# Editing a nanobody against a bacterial phosphatase domain

The nanobody covers a patch of loop and helix where acidic side chains sit among prolines and other nonpolar residues. This surface belongs to a bacterial phosphotyrosine protein phosphatase I domain-containing protein. All structures and binding effects here are computed rather than measured.

Target: MVPVKARQTLLFLCTGNFYRSRYAEAYFNHQARNLDLLWTAESRGFRPHLAQEDFSHLAAKRLSELEIPFSIAGKKPTRVELNDLTEASLVVALYESEHRPMFQSQFPEWLERVRYWNIPDIDEAPSEVALPMIESEVDRLVRSLHSGHALGVLEDVLVEF

Starting nanobody: QVQLVESGGGSVQAGGSLRLSCAASGSIRGLIAIGWYRQAPGKQRELVAAILINGIAAYADFVKGRFTISRDNAKNTVYLQMNSLKPEDTAVYYCKAWRGPGGGTRELESYWGQGTQVTVSS

Folding the sequences together gives this model.
Amino acid sequence: MVPVKARQTLLFLCTGNFYRSRYAEAYFNHQARNLDLLWTAESRGFRPHLAQEDFSHLAAKRLSELEIPFSIAGKKPTRVELNDLTEASLVVALYESEHRPMFQSQFPEWLERVRYWNIPDIDEAPSEVALPMIESEVDRLVRSLHSGHALGVLEDVLVEF
Amino acid sequence: QVQLVESGGGSVQAGGSLRLSCAASGSIRGLIAIGWYRQAPGKQRELVAAILINGIAAYADFVKGRFTISRDNAKNTVYLQMNSLKPEDTAVYYCKAWRGPGGGTRELESYWGQGTQVTVSS
Repeated sequence: MVPVKARQTLLFLCTGNFYRSRYAEAYFNHQARNLDLLWTAESRGFRPHLAQEDFSHLAAKRLSELEIPFSIAGKKPTRVELNDLTEASLVVALYESEHRPMFQSQFPEWLERVRYWNIPDIDEAPSEVALPMIESEVDRLVRSLHSGHALGVLEDVLVEF
Repeated sequence: QVQLVESGGGSVQAGGSLRLSCAASGSIRGLIAIGWYRQAPGKQRELVAAILINGIAAYADFVKGRFTISRDNAKNTVYLQMNSLKPEDTAVYYCKAWRGPGGGTRELESYWGQGTQVTVSS
């Protein structure tokens, strides 16, 4: 019997869903497409009403510098709902210290079922630092998915600080 | 308003080490990050490493594992320890600092040092 491969959904979360999670989504989908991965990223926000733009001009500038095509047609900052979490194959929250409390408040049973990165918002990190950090995390994730490792293996990667 | 002074550059042979220093002075309240860029002749300036005020350090993939960024808050100085240097690391190294958002601006104010030359010979 030949295994049937199903397309998997990766869900990126940040607070406003206009900057960090939207960048992660666009960058991942570009890298995944280049490797013909059966993964597609989406993104949501815990508090999309705080979005300052429909899509961050800082994120757009970086994507343009990297010659990564992206489209924002019909896409606006969107609040995460329980169904988004349950339907995703992997959920990544971009900044643990910011997003763990939001999970505790809104989706407490998910506190330990998500992967947390350490990517601060613009008030703690310039985009020139934060966006390459997202690229590094996404590239690491894409390499792991490309090799066929189980999702749990990614959580054991050591990050030195 | 913010002055950044780099030091510690020089010439070394491949495999050698250097430690760069960036001393910040002036109106340094409100800085949220200090980092290092480099520019080789004919190439674009590229981020090497940065350290955030909360202690998070970030490194470009090409230098991770060989360089370490650190901060001495008492001296308002950031260091880049550069080990296992390669000829490809030859560049002018620039310190850059960023100020946090001051209410209403989405691009951060930033400041550059004058640069320090690093030359790695084979």

Numbering runs sequentially along each chain, with no antibody scheme. Every edit is to the binder, and each variant is compared with the parent sequence, the best design so far.

## I32->V, A33->L, L52->F and E107->F

Binder I32 rests against target E124 and A125, A33 against P126, and L52 against P120 and A125, while E107 only grazes the target. Is this variant expected to keep, gain or lose binding?

It is likely to lose a great deal, and no reliable pose emerges. The larger side chains at 33 and 52 may crowd the target loop.

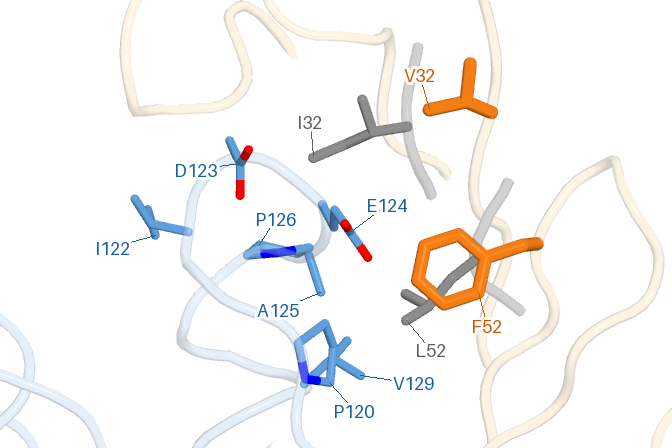
L52->F and I32->V near target P120, E124 and A125, with old side chains gray, new ones orange and target residues blue. These views use one predicted model apiece and draw its polar contacts as dashes; the text follows the consensus of the predictions, so the two can differ.

## L52->S and W98->F

Besides shrinking L52, this variant replaces binder W98, which lies against target P126, E128 and V129 and hydrogen bonds to E128. Does the pair favor or disfavor binding?

It strongly disfavors predicted binding, leaving the placement uncertain. Serine offers less nonpolar surface and phenylalanine lacks tryptophan's hydrogen bond donor, so either could be responsible.

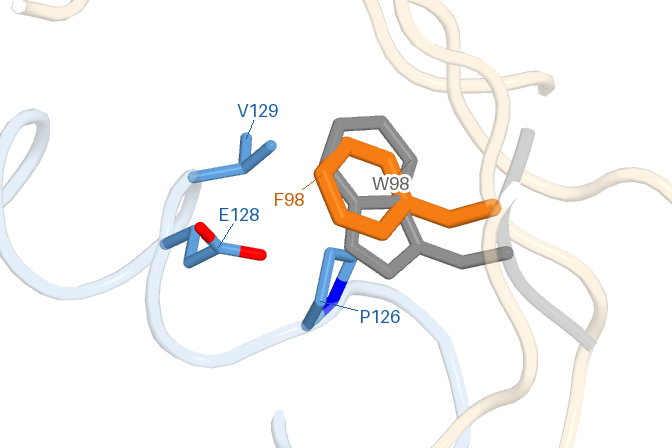
W98->F beside target P126, E128 and V129.

## I32->V, N54->S, A58->P and E107->V

Binder N54 hydrogen bonds to target Y95 and E124, and A58 touches target M133. Could editing them along with I32 and E107 cost some grip?

Yes, the predicted grip loosens sharply, with no convincing pose. Serine may fall short of asparagine's partners, and proline may distort the backbone.

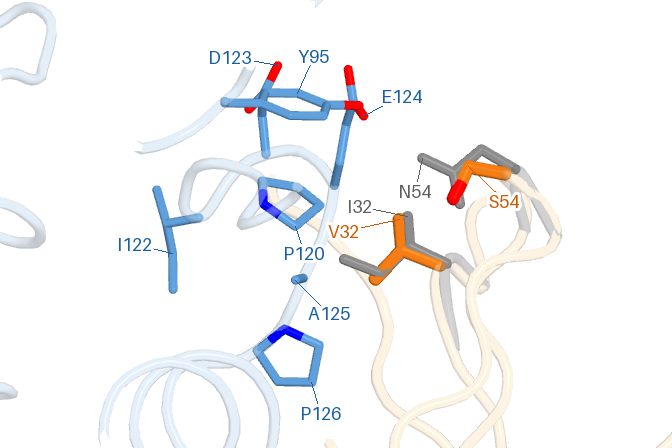
I32->V and N54->S laid onto the parent's pose, near target Y95 and E124.

## I32->V, A58->N, K96->Y and E107->D

Positions 32, 58 and 107 now change alongside binder K96, which forms a salt bridge with target E128. Is this an upgrade or a downgrade?

It is a large predicted downgrade, without a dependable structure. Tyrosine cannot replace lysine's charge, though the other edits may contribute.

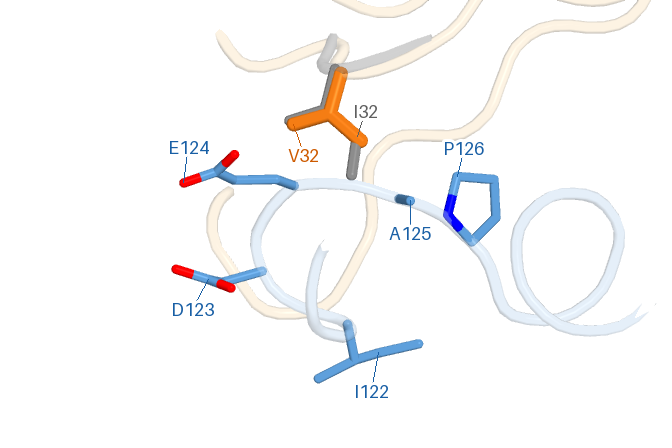
I32->V laid onto the parent's pose, beside target E124 and A125.

## N54->L, A57->I, W98->F and P101->V

Binder N54 and W98 both make hydrogen bonds, while A57 brushes target F161 and P101 meets target D123. Does this variant hold on any differently?

Yes, its predicted hold is far weaker and its position unclear. Removing hydrogen bonding groups from both CDR2 and CDR3 is a plausible cause.

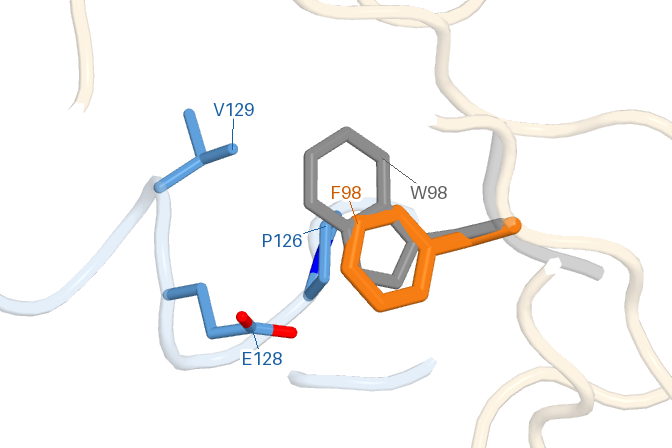
W98->F laid onto the parent's pose, near target P126, E128 and V129.

## I56->R and R106->H

Binder I56 sits against target N118 and P120, and R106 against target H57. Should we expect binding to hold, rise or fall?

It is likely to fall, and the pose changes. R56 forms salt bridges with target E135 and D139, hydrogen bonds to S136 and touches P132, while H106 makes a backbone hydrogen bond to target S97. The acidic residues may draw arginine into an arrangement that fits less well overall.

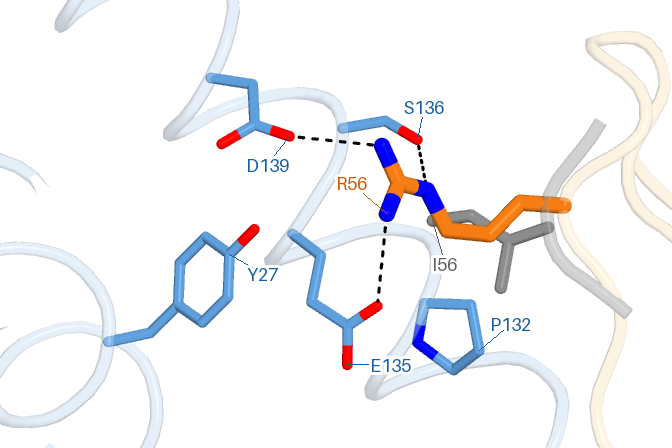
I56->R near target E135, S136 and D139, with the old binder laid onto the new pose.

## I32->L, A58->V, G100->Y and G103->A

Binder I32 and A58 touch the target's loop and M133 respectively, while neither glycine has a lasting contact. Do these edits help or hinder binding?

They are predicted to hinder it greatly, and no pose is trustworthy. Reshaped contacts or a less flexible CDR3 could explain it.

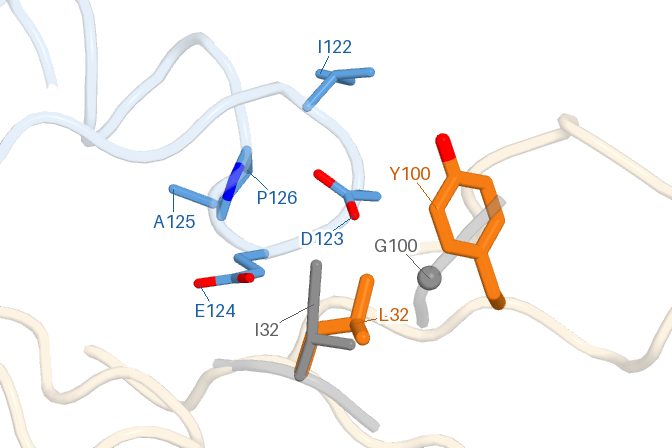
I32->L and G100->Y laid onto the parent's pose, by target I122 through P126.

## R29->S, A58->S, G100->K and G103->P

Of these binder residues, only A58 has a steady partner, target M133. Could the edits loosen the grip?

No, the predicted grip tightens, and this variant becomes the parent sequence. S58 still meets M133 and K100 reaches target D123, while binder P101 and R106 let go of target D123 and H57. Lysine may suit the acidic loop and proline may steady CDR3, but no single edit can take the credit.

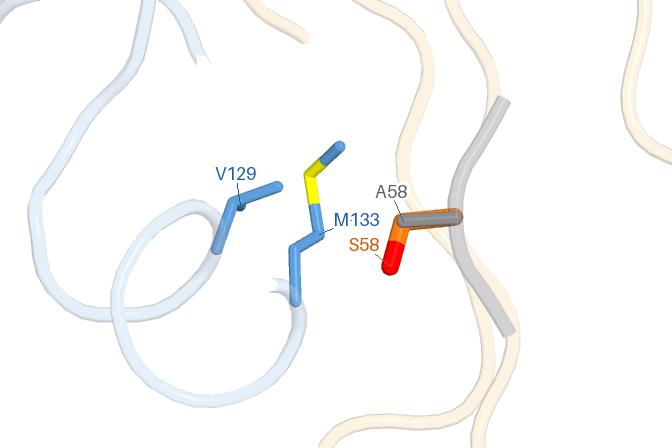
A58->S beside target V129 and M133.

## A57->L and S58->A

Binder A57 now has no regular partner, and S58 lies against target M133. Is changing both a step up or down?

It is a long step down in predicted binding, with no reliable pose. Alanine at 58 was compatible with the starting pose, so suspicion falls on the bulkier residue at 57, although that edit is not isolated.

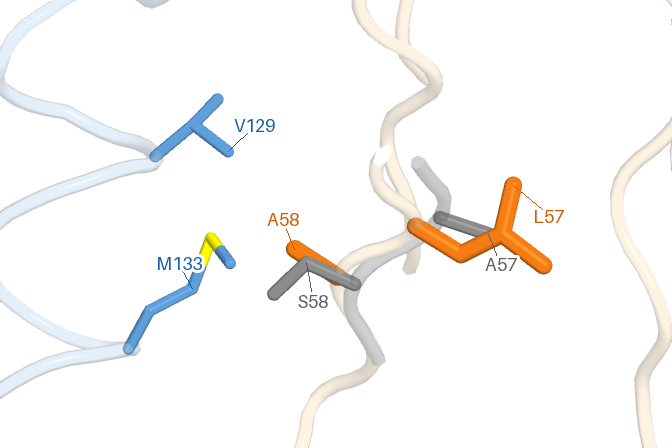
S58->A and A57->L laid onto the parent's pose, near target V129 and M133.

## S58->Y and K100->F

Binder S58 touches target M133, and K100 touches target D123. Do aromatic rings here change the hold?

Yes, the modelled hold weakens greatly and the placement becomes uncertain. Tyrosine may be too large beside M133, and phenylalanine offers the acidic loop no positive charge.

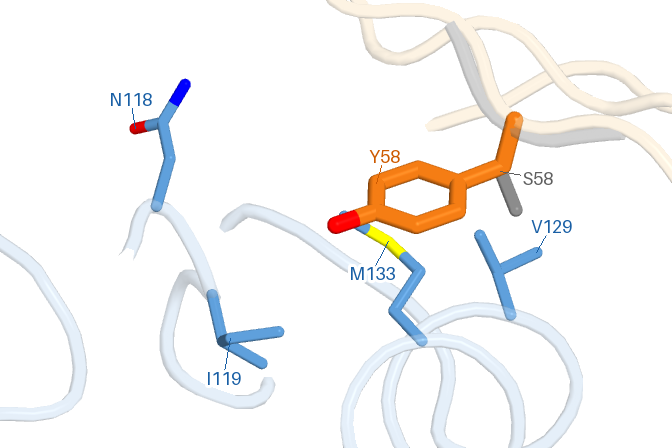
S58->Y laid onto the parent's pose, near target N118, V129 and M133.

## I53->R and T105->S

Neither binder I53 nor T105 consistently touches the target. Is the variant likely to keep, gain or lose binding?

It is expected to gain, and both edits join the parent sequence. Neither new residue makes a steady contact, so contacts do not explain the result. Longer-range attraction between arginine and the acidic surface is one possibility.

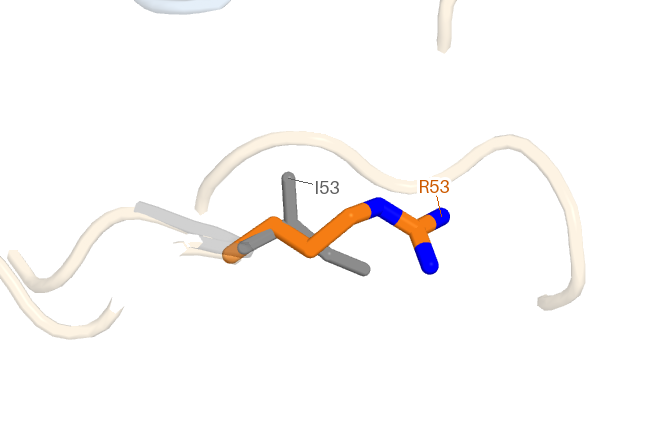
I53->R, with no target residue close enough to draw.

## A33->F, L52->M, I56->L and R106->E

Binder A33, L52 and I56 line the target loop. In this parent sequence, R106 lies against target F18, Q52 and I122, with a hydrogen bond to Q52 and a salt bridge to D121. Do the edits favor or disfavor binding?

They heavily disfavor it in the prediction, which yields no dependable pose. Glutamate may repel D121, and phenylalanine may crowd target P126.

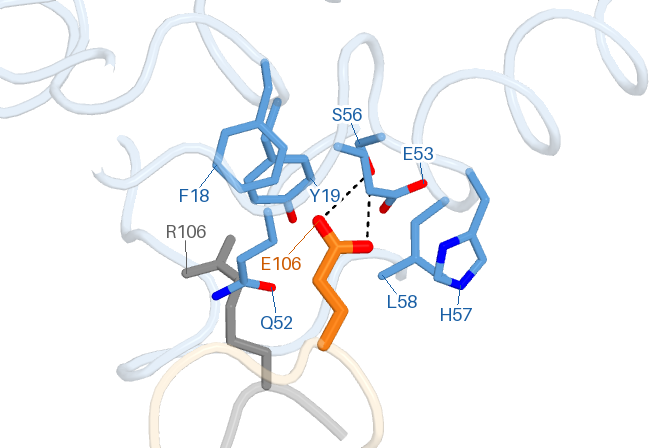
R106->E near target F18, Y19 and Q52.

## I32->F and K96->R

Binder I32 contacts target E124 and A125, and K96 pairs with target E128. Could larger side chains cost some grip?

Yes, the computed grip loosens. F32 adds target D123 and P126 to its contacts, R96 keeps the salt bridge, and other contacts appear elsewhere. However, binder Y37 and W98 lose their hydrogen bonds to E128, and R106 loses its bridge to target D121. These polar losses may outweigh the added packing.

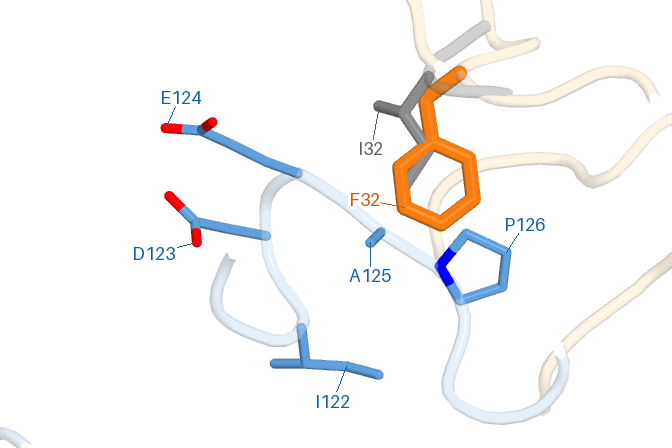
I32->F beside target D123 through P126.

## L52->P, I56->T, R106->Y and L108->W

Binder L52 and I56 share target P120, R106 bridges to target D121, and L108 rests on target P126. Is this variant an upgrade or a downgrade?

It is a steep predicted downgrade. P52 touches target P120 and V129, T56 hydrogen bonds to target N118, and W108 spreads across target I122, A125 and P126. Yet Y106 retains only I122, and binder N54 loses its bond to target E124. Again, new packing seems a poor exchange for established polar contacts.

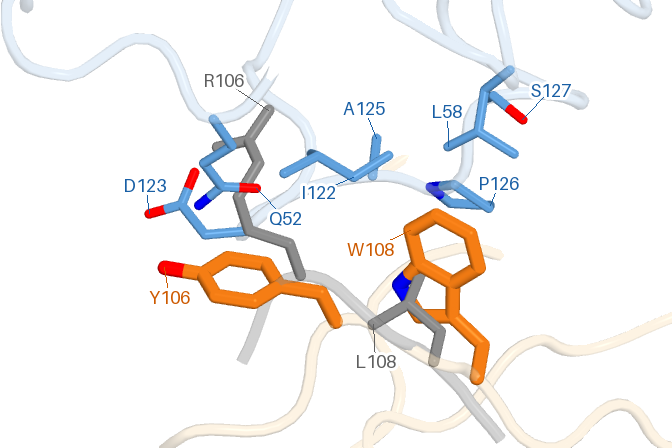
R106->Y and L108->W near target Q52, I122 and P126.

## A50->K, I56->S, E107->D and L108->A

Binder A50 meets target V129, I56 meets N118 and P120, and L108 meets P126, while E107 skims target H57. Does the hold change?

Yes, it is predicted to be far weaker, with no clear pose. Lysine probably fits poorly against valine, and the smaller residues at 56 and 108 give up nonpolar surface.

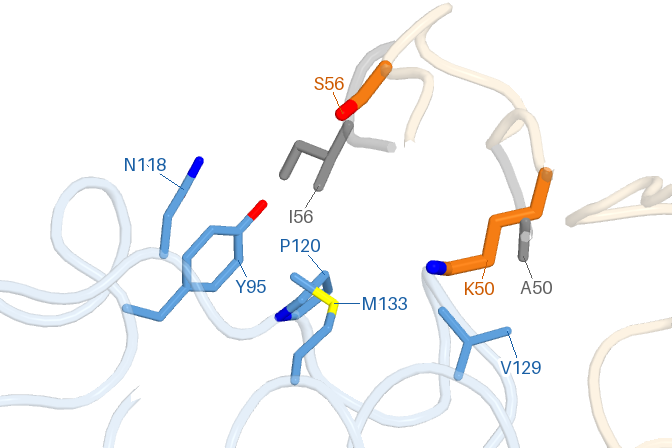
I56->S and A50->K near target N118, P120 and V129.

## What this target wants from a binder

The best design carries R29->S, I53->R, A58->S, G100->K, G103->P and T105->S. It has a confidently modelled interface and is predicted to bind better than the start.

Final nanobody: QVQLVESGGGSVQAGGSLRLSCAASGSISGLIAIGWYRQAPGKQRELVAAILRNGIASYADFVKGRFTISRDNAKNTVYLQMNSLKPEDTAVYYCKAWRKPGPGSRELESYWGQGTQVTVSS

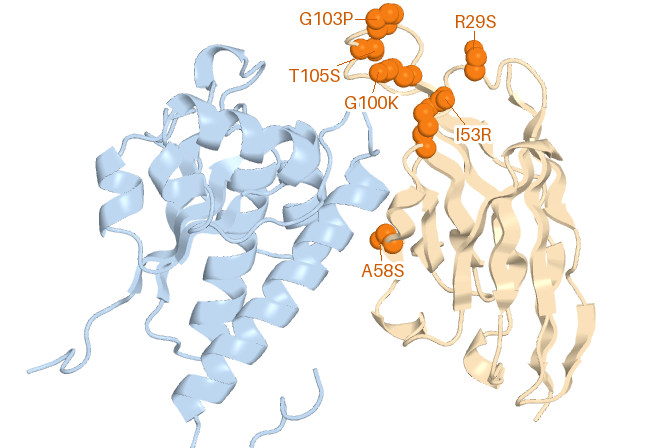
The final complex, with the target pale blue, the binder pale orange and side chains that differ from the start as orange spheres.

The predictions favor keeping the central contacts and editing around them, although edits always come in groups, so rules for single positions remain inferences. Nonpolar binder residues I32, L47, L52, I56 and L108 cover the target around P120, A125, P126 and V129, with small side chains preferred at binder positions 33, 50 and 58.

The favored polar contacts are binder Y37, K96 and W98 around target E128, binder N54 with target Y95 and E124, and binder R106 with target Q52 and D121. Positive charge at binder positions 53 and 100 may also help. The predictions argue against enlarging the small residues, trimming the nonpolar ones, or trading these hydrogen bonds and salt bridges for extra packing.